Side-chain replacements in a minibinder for a Nocardiopsis DUF2087 protein

The starting design is a helical minibinder of 81 residues, modelled with its second and fourth helices against a DUF2087 domain-containing protein from Nocardiopsis. All structures and effects on binding here are a prediction model's presumably reasonable guesses, not measurements.

Target: MPEERGPRELTEHERGEVLRTYMPQGRITAVPVRRPDRLVLLDQVARAFEPGVRYTGAEVNAVLCRFSADLVVLRRSLVDEGFMEQDRTHYWRCGGTVDL

Starting design: SNFFLKYAIYILMEEGFYKFYFLTKNLSIEDKKEALKLVQKEHKEFKAKYGDSKDKEMRRKLSFLEDAIEELQYLIKELSQ

Here is the predicted structure of the unmutated complex.
């Protein structure tokens, strides 16, 4: 019997619906309350960061401003959900979907 | 009120930034300013006690306090214009 160990992964159609709802034309209209929806949004935002590149806080904010004026919630989200890491001076992408 | 704001700070420390954000984003500017004072006080006390800790949980709580301060400062600035 399959054992349920976490939230159901969204289908491709469901992910598209989330992006159309919360990120029309590439800009975030609201941060989703439901974590599965929020992870879809964050994965899309994370794609704007190049893996292996270290970003200052100002550089991260410059990327994020394309998606929303409310930068702190996005930046915090990316770190908390494992799309990015930070040390005292820099951020870098460490998660999310990698385009091949 | 002060009781709701203290509850929100408890949630920040125990549940994280997201629940705090959703509890506080629609507060009046006056309530946001009071929340900022309370979070800054908590941050100062927490940092004095755990600022040099290498414990992941303590470092994570410290970062939640710092992000809450930055978000509240941003929202207060936006509402003041």
């Amino acid at each position: 019997m399959p054992e349920e160990r976490g939230p159901r992964e969204l289908t491709e159609h469901e992910r598209g619906e989330v992006l159309r709802t919360y990120m029309p034309q590439g800009r975030i209209t609201a941060v989703p309350v439901r974590r599965p929806d929020r992870l879809v949004l964050l994965d899309q935002v994370a794609r704007a960061f190049e893996p292996g590149v270290r970003y200052t806080g100002a550089e991260v904010n410059a990327v994020l401003c394309r998606f929303s004026a409310d930068l702190v919630v996005l930046r915090r989200s990316l770190v908390d959900e494992g799309f990015m890491e930070q040390d005292r001076t820099h951020y870098w992408r460490c998660g999310g979907t990698v385009d091949l | 009120s002060n009781f709701f704001l203290k509850y929100a700070i408890y949630i920040l420390m125990e549940e994280g930034f997201y629940k705090f954000y959703f509890l506080t984003k629609n507060l009046s500017i006056e309530d946001k300013k009071e929340a900022l004072k309370l979070v800054q006080k908590e941050h100062k006390e927490f940092k004095a006690k755990y600022g040099d800790s290498k414990d992941k949980e303590m470092r994570r709580k410290l970062s939640f306090l710092e992000d809450a301060i930055e978000e509240l400062q941003y929202l207060i600035k936006e509402l003041s214009q």

From binder helix 2, Phe17 rests on target Val72, Val73 and Arg76, while Tyr18 and Tyr21 hydrogen-bond to target Ser77 and Asp70, respectively. From helix 4, Asp67 and Glu70 pair with target Arg76 and Arg75. Each design below modifies the best design so far, and every replacement is in the binder.

1. What does phenylalanine do in place of Glu70, which lies against target Val72 and forms a salt bridge with Arg75? Result: It is strongly disfavored by the calculation, which finds no reliable pose. An uncharged ring cannot replace the salt bridge, a likely cause.

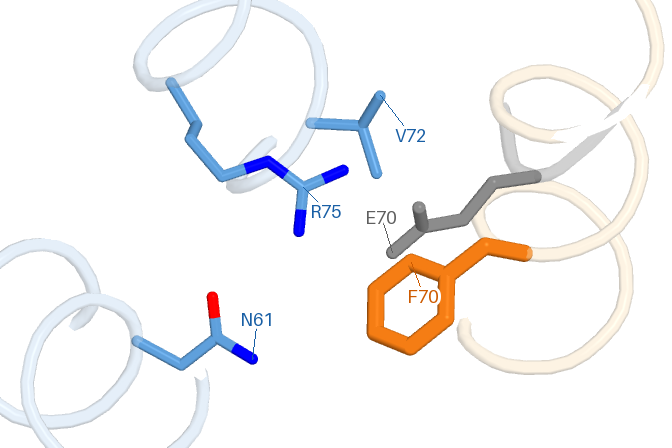
Phenylalanine (orange) in place of Glu70 (gray), with target Asn61, Val72 and Arg75 (blue). Only one of the repeated predictions is pictured each time, with dashes for its possible hydrogen bonds; the text follows the consensus of the predictions, so the two can differ.

2. What about isoleucine in place of Asp67 and leucine in place of Tyr74, both on helix 4? The aspartate meets target Val72 and Arg76; the tyrosine touches target Asp70 and hydrogen-bonds to the Ala69 backbone. Result: The design is predicted to bind far worse, and its placement is uncertain. Lost polar contacts at either position may be responsible.

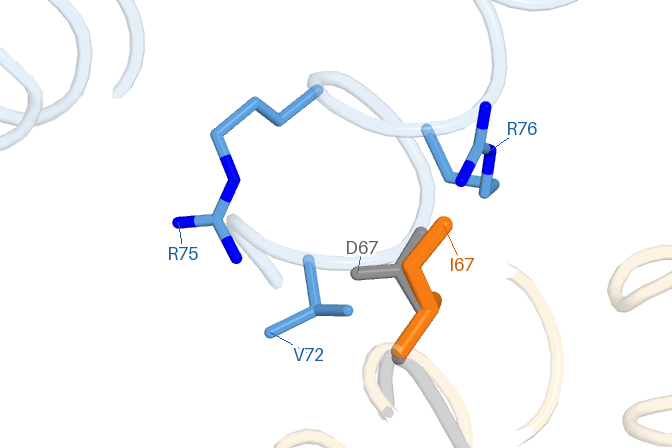
Isoleucine in place of Asp67, overlaid on the earlier pose, with target Val72, Arg75 and Arg76.

3. How does aspartate fare in place of Glu70, the partner of target Arg75? Result: It comes out far behind in the prediction, with no dependable docking. The charge is unchanged but the side chain is one carbon shorter, so reach appears to matter.

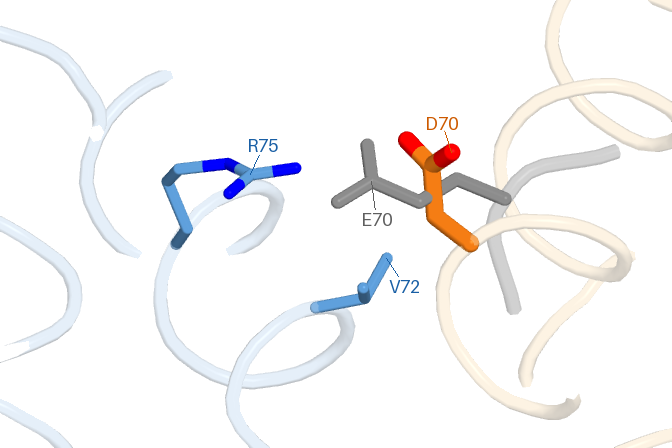
Aspartate in place of Glu70, with target Val72 and Arg75.

4. What happens with lysine in place of Asp67, which forms a salt bridge with target Arg76? Result: This is computed to be highly unfavorable, and no convincing complex emerges. A positive charge beside the target's arginines probably turns attraction into repulsion.

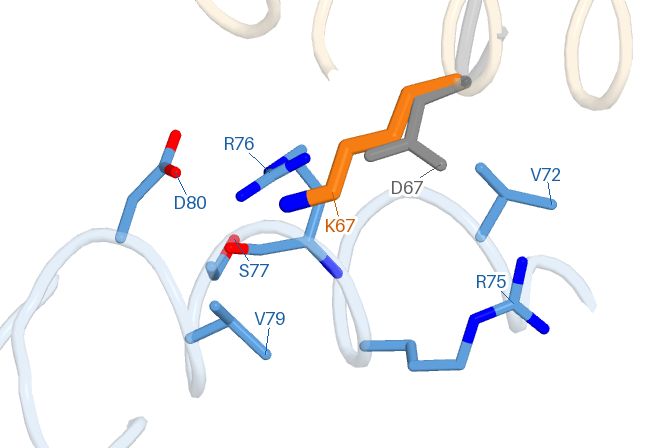
Lysine in place of Asp67, overlaid on the earlier pose, near target Val72, Arg75, Arg76 and Asp80.

5. What does valine do in place of Phe17, whose ring covers target Val72, Val73 and Arg76? Result: It is predicted to be severely deleterious, leaving the binder's position unresolved. Valine is also hydrophobic, but presumably too small to span this patch.

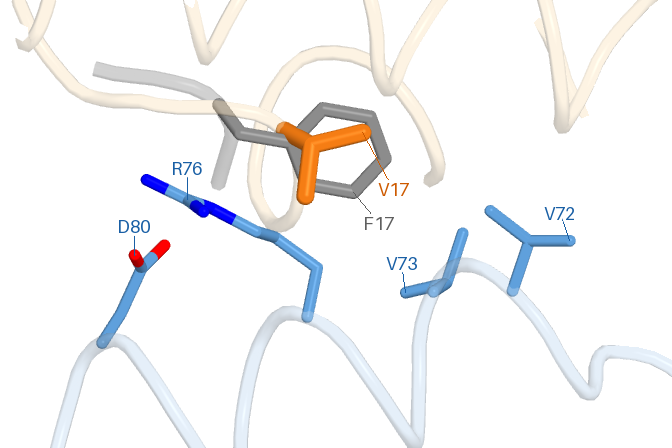
Valine in place of Phe17, with target Val72, Val73, Arg76 and Asp80.

6. How does histidine fare in place of Phe22, a helix 2 residue that grazes target Val33? Result: It is favored by the calculation and carried forward. His22 has no lasting target contact, and binder Arg59 now sits near the like-charged target Arg88. These contacts do not explain the gain.

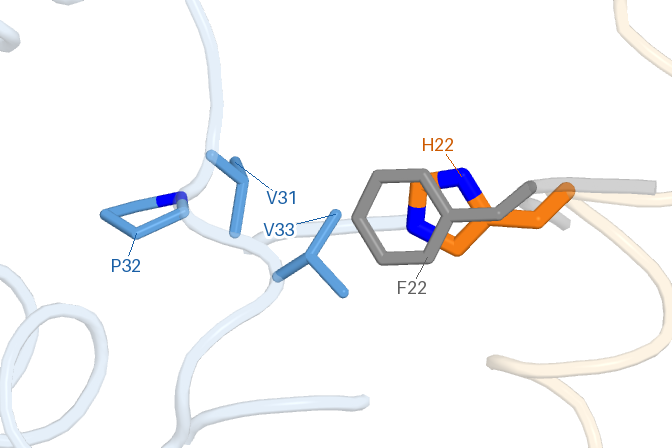
Histidine in place of Phe22, with target Val31, Pro32 and Val33.

7. What about asparagine in place of Tyr74, which now leans on target Ala69 and Asp70? Result: The design is predicted to bind better and becomes the best design so far. Asn74 only brushes target Val72, but target Arg88 gains a hydrogen bond to the backbone of Gly51, in a binder loop, and packing with binder Arg59. The smaller side chain may let the binder settle differently.

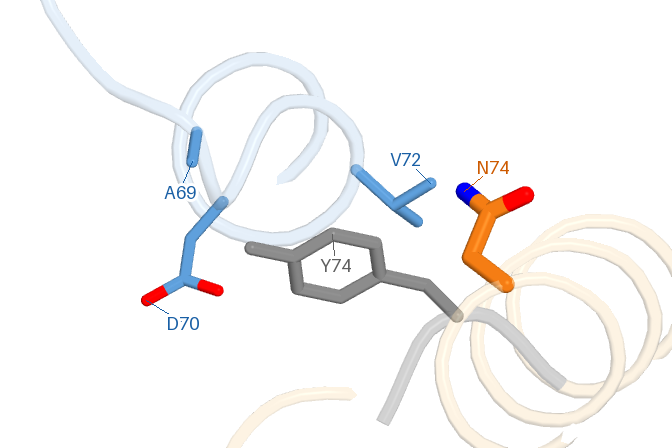
Asparagine in place of Tyr74, with target Ala69, Asp70 and Val72.

8. What follows from lysine in place of Tyr21 and aspartate in place of Glu70? The tyrosine now rests on target Val73, and the glutamate meets target Asn61, Val72 and Arg75. Result: The pair is strongly disfavored by the calculation and yields no trustworthy pose. Shortening the acid could suffice, judging from design 3, so the lysine's share is unclear.

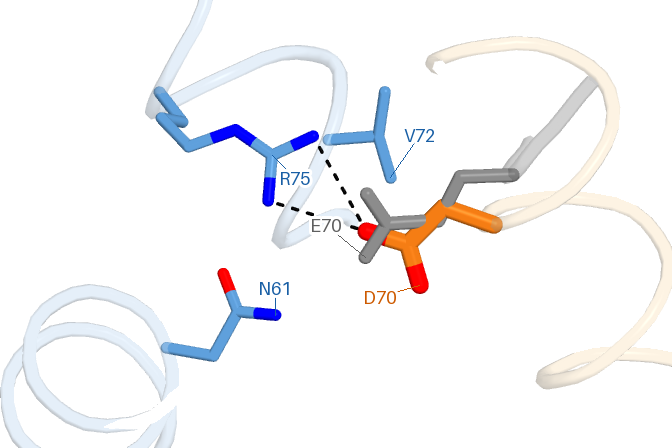
Aspartate in place of Glu70, with target Asn61, Val72 and Arg75.

9. What does phenylalanine do in place of Tyr18, which at this stage just skims target Val73? Result: It is predicted to be neutral and is not kept. Phe18 nestles against target Val31, Val33, Arg38 and Val73, and binder Tyr21 regains its hydrogen bond to target Asp70. However, the Gly51 bond and Arg59 packing with target Arg88 disappear, as does Glu70's bond to target Asn61. Gains and losses may cancel.

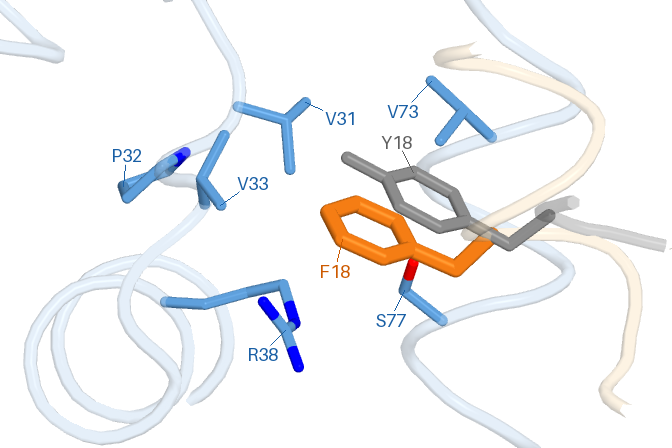
Phenylalanine in place of Tyr18, near target Val31, Val33, Arg38 and Val73.

10. How does glutamine fare in place of His22, which makes no persistent contact with the target? Result: It comes out far behind in the prediction. Gln22 lightly touches target Val33 and binder Tyr21 bonds to target Asp70, neither of which accounts for the drop. A position can evidently matter without a clear partner.

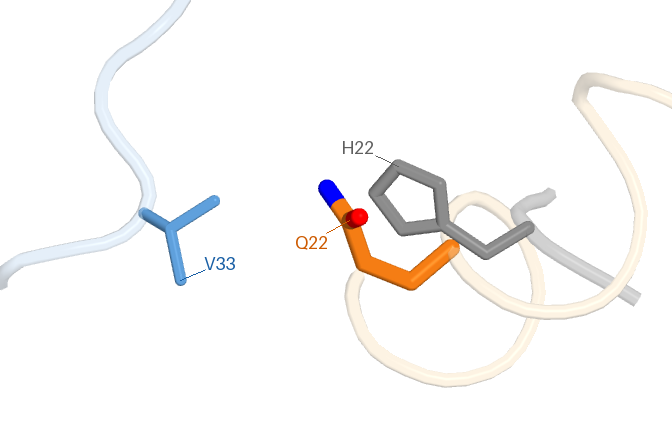
Glutamine in place of His22, with target Val33.

11. What happens with isoleucine in place of Phe17, over target Val72, Val73 and Arg76? Result: The design is predicted to bind much worse and cannot be placed reliably. Isoleucine is larger than valine, but neither branched side chain seems able to stand in for a broad, flat ring.

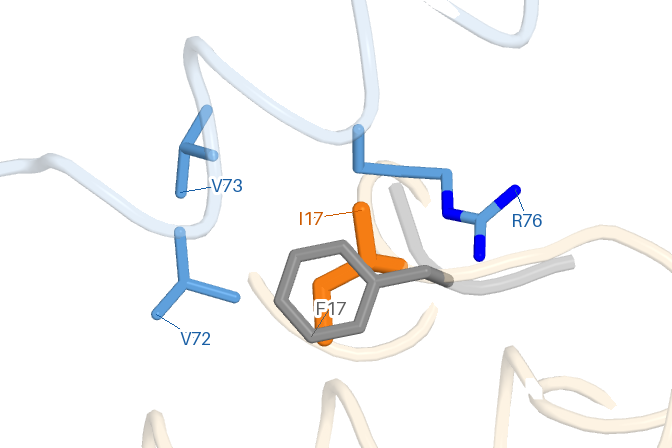
Isoleucine in place of Phe17, overlaid on the earlier pose, with target Val72, Val73 and Arg76.

12. What about lysine in place of Leu75, a helix 4 residue with no regular target partner? Result: This is computed to be favorable and is carried forward. Lys75 forms a salt bridge with target Asp70, which also regains its hydrogen bond from binder Tyr21. Giving this acid an oppositely charged partner is the likely benefit.

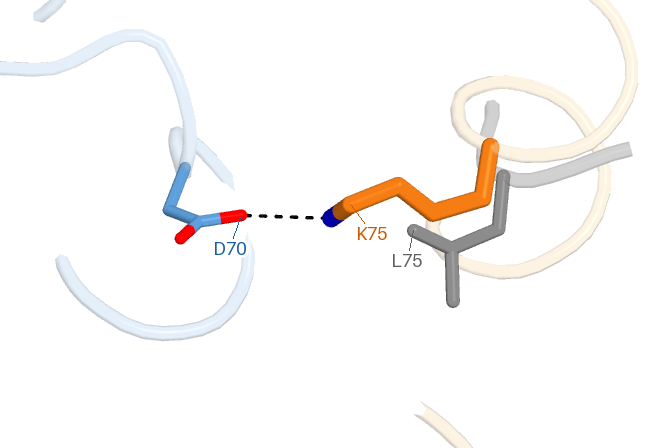
Lysine in place of Leu75, with target Asp70.

13. What does lysine do in place of Tyr21, which hydrogen-bonds to target Asp70 and lies against both it and Val73? Result: It is predicted to be strongly deleterious. Lys21 pairs with target Asp70 and still touches Val73, but binder Lys75 loses its salt bridge and Gly51 its bond to target Arg88. The lysines may compete for one acid, and new contacts from binder Tyr18 to target Arg76 and Ser77 apparently cannot compensate.

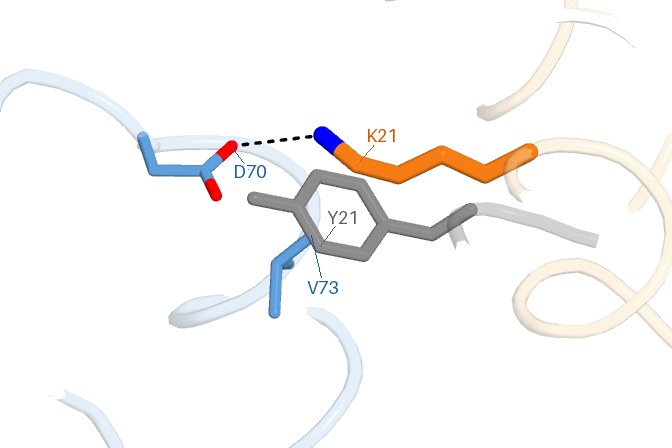
Lysine in place of Tyr21, with target Asp70 and Val73.

14. What follows from tryptophan in place of Ser63 and tyrosine in place of Glu70, both on helix 4? The serine hydrogen-bonds to target Arg76; the glutamate engages target Asn61, Val72 and Arg75. Result: The pair is computed to be very unfavorable. Trp63 lies on target Gln86 and Asp87, Tyr70 retains target Asn61 and Val72, and binder Tyr18 gains bonds to target Pro32 and Arg38. Losing the serine's bond and the glutamate's salt bridge probably outweighs this, though the two effects cannot be separated.

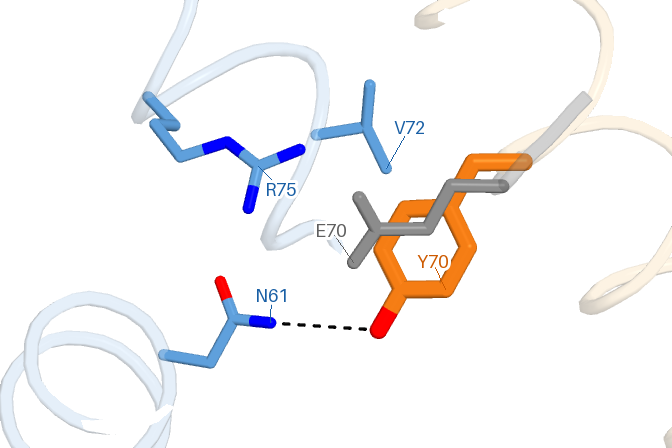
Tyrosine in place of Glu70, with target Asn61, Val72 and Arg75.

15. What about phenylalanine in place of Tyr18, which rests on target Val73, together with threonine in place of Phe64, which reaches target Arg76 from helix 4? Result: The design comes out ahead in the prediction, and both replacements stay. Phe18 fits against target Val31, Val33, Arg38 and Val73, a largely nonpolar patch. Thr64 only grazes target Arg76, against which binder Asp67 now packs, while Glu70 loses its bond to target Asn61. Threonine may make room around the arginine, but it is never tested alone, and the neutral test of Phe18 lacks Lys75, so the credit goes to the pair.

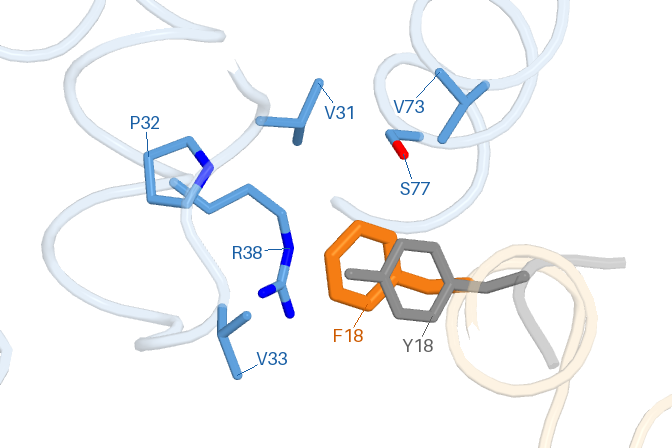
Phenylalanine in place of Tyr18, near target Val31, Val33, Arg38 and Val73.

16. What happens with valine in place of Tyr21 and methionine in place of Asp67? The tyrosine contacts target Asp70 and Val73; the aspartate touches target Val72 and now pairs with both Arg75 and Arg76. Result: The design is heavily disfavored by the calculation, with no credible arrangement of the complex. Neither hydrophobic side chain can reproduce the old polar bonds, and either loss could be responsible.

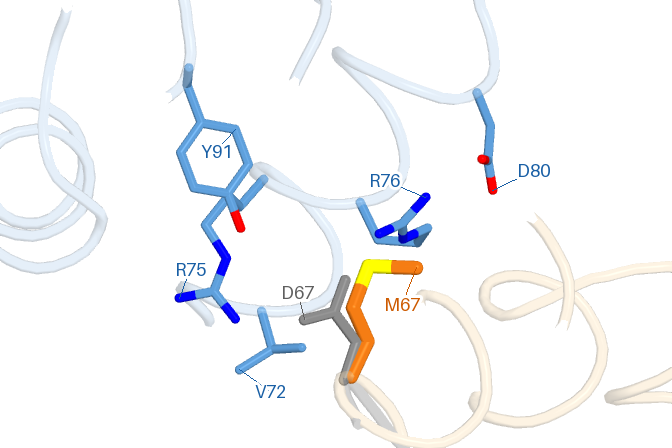
Methionine in place of Asp67, overlaid on the earlier pose, near target Val72, Arg75 and Arg76.

17. How does valine in place of Phe17 fare alongside arginine in place of Lys75? The ring spans target Val72, Val73 and Arg76, and the lysine pairs with target Asp70. Result: The design is predicted to bind far worse. Val17 reaches only target Arg76, the new arginine finds no stable partner, and binder Ser63 loses its bond to target Arg76. Design 5 suggests that valine could explain the drop, leaving the arginine's own effect unknown.

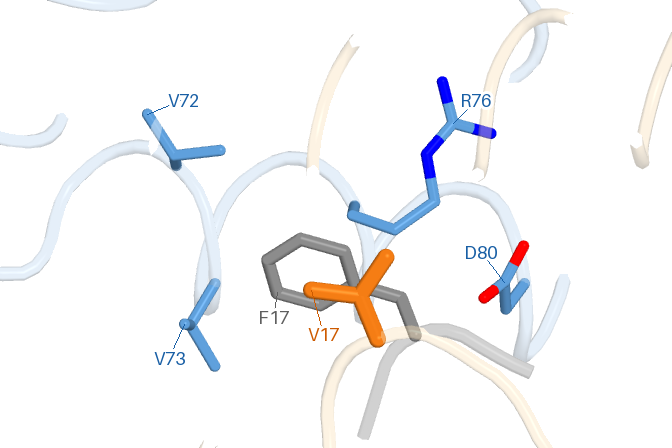
Valine in place of Phe17, with target Val72, Val73, Arg76 and Asp80.

18. What about leucine in place of Phe17 and serine in place of Asp67? The ring covers target Val72, Val73 and Arg76, and the acid bridges target Arg75 and Arg76. Result: The combination is predicted to be highly deleterious, and its pose is uncertain. Removing the ring, the charge or both presumably undermines the hold on this target helix.

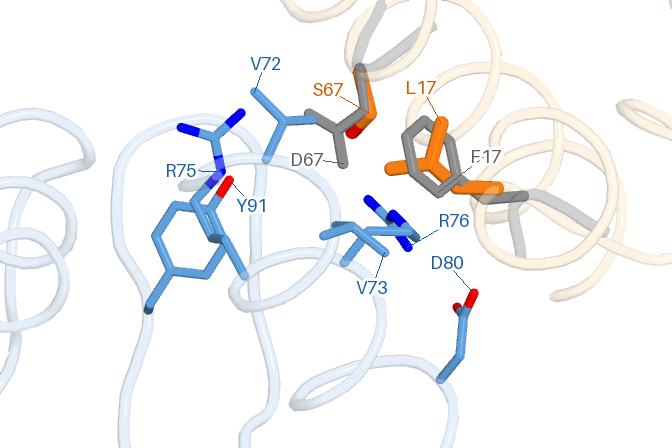
Leucine in place of Phe17 and serine in place of Asp67, overlaid on the earlier pose, near target Val72, Val73, Arg75 and Arg76.

The overall best is design 15, which carries Phe18, His22, Thr64, Asn74 and Lys75 and is predicted to bind far better than the start.

Its sequence: SNFFLKYAIYILMEEGFFKFYHLTKNLSIEDKKEALKLVQKEHKEFKAKYGDSKDKEMRRKLSTLEDAIEELQNKIKELSQ

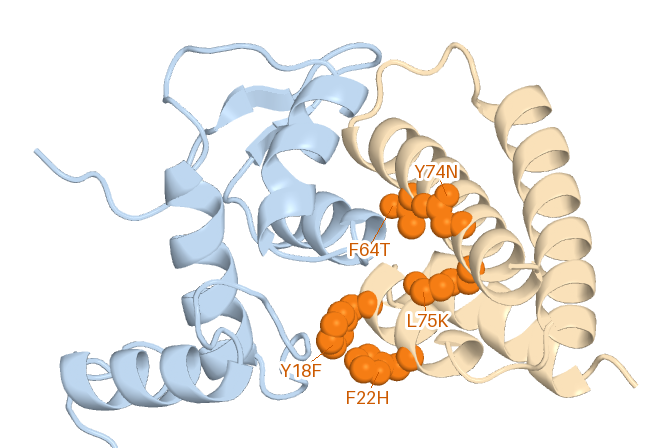
The final complex, with the target pale blue, the binder pale orange and side chains that differ from the start as orange spheres.

The predictions favor a binder that covers target Val72 and Val73 while matching the charges around them. Its core is an aromatic ring at position 17, aspartate at 67 for target Arg75 and Arg76, and the longer glutamate at 70 for target Arg75. Target Asp70 is best served by tyrosine at binder position 21 together with lysine at 75. Around this core, the predictions favor histidine at 22, asparagine at 74, and phenylalanine at 18 combined with threonine at 64.

They argue against smaller aliphatic side chains at 17, lysine at 21, glutamine at 22, reversing the charge at 67, and shortening the acid at 70. Every design that gives up either acid comes out far behind in the prediction, even when it gains contacts elsewhere.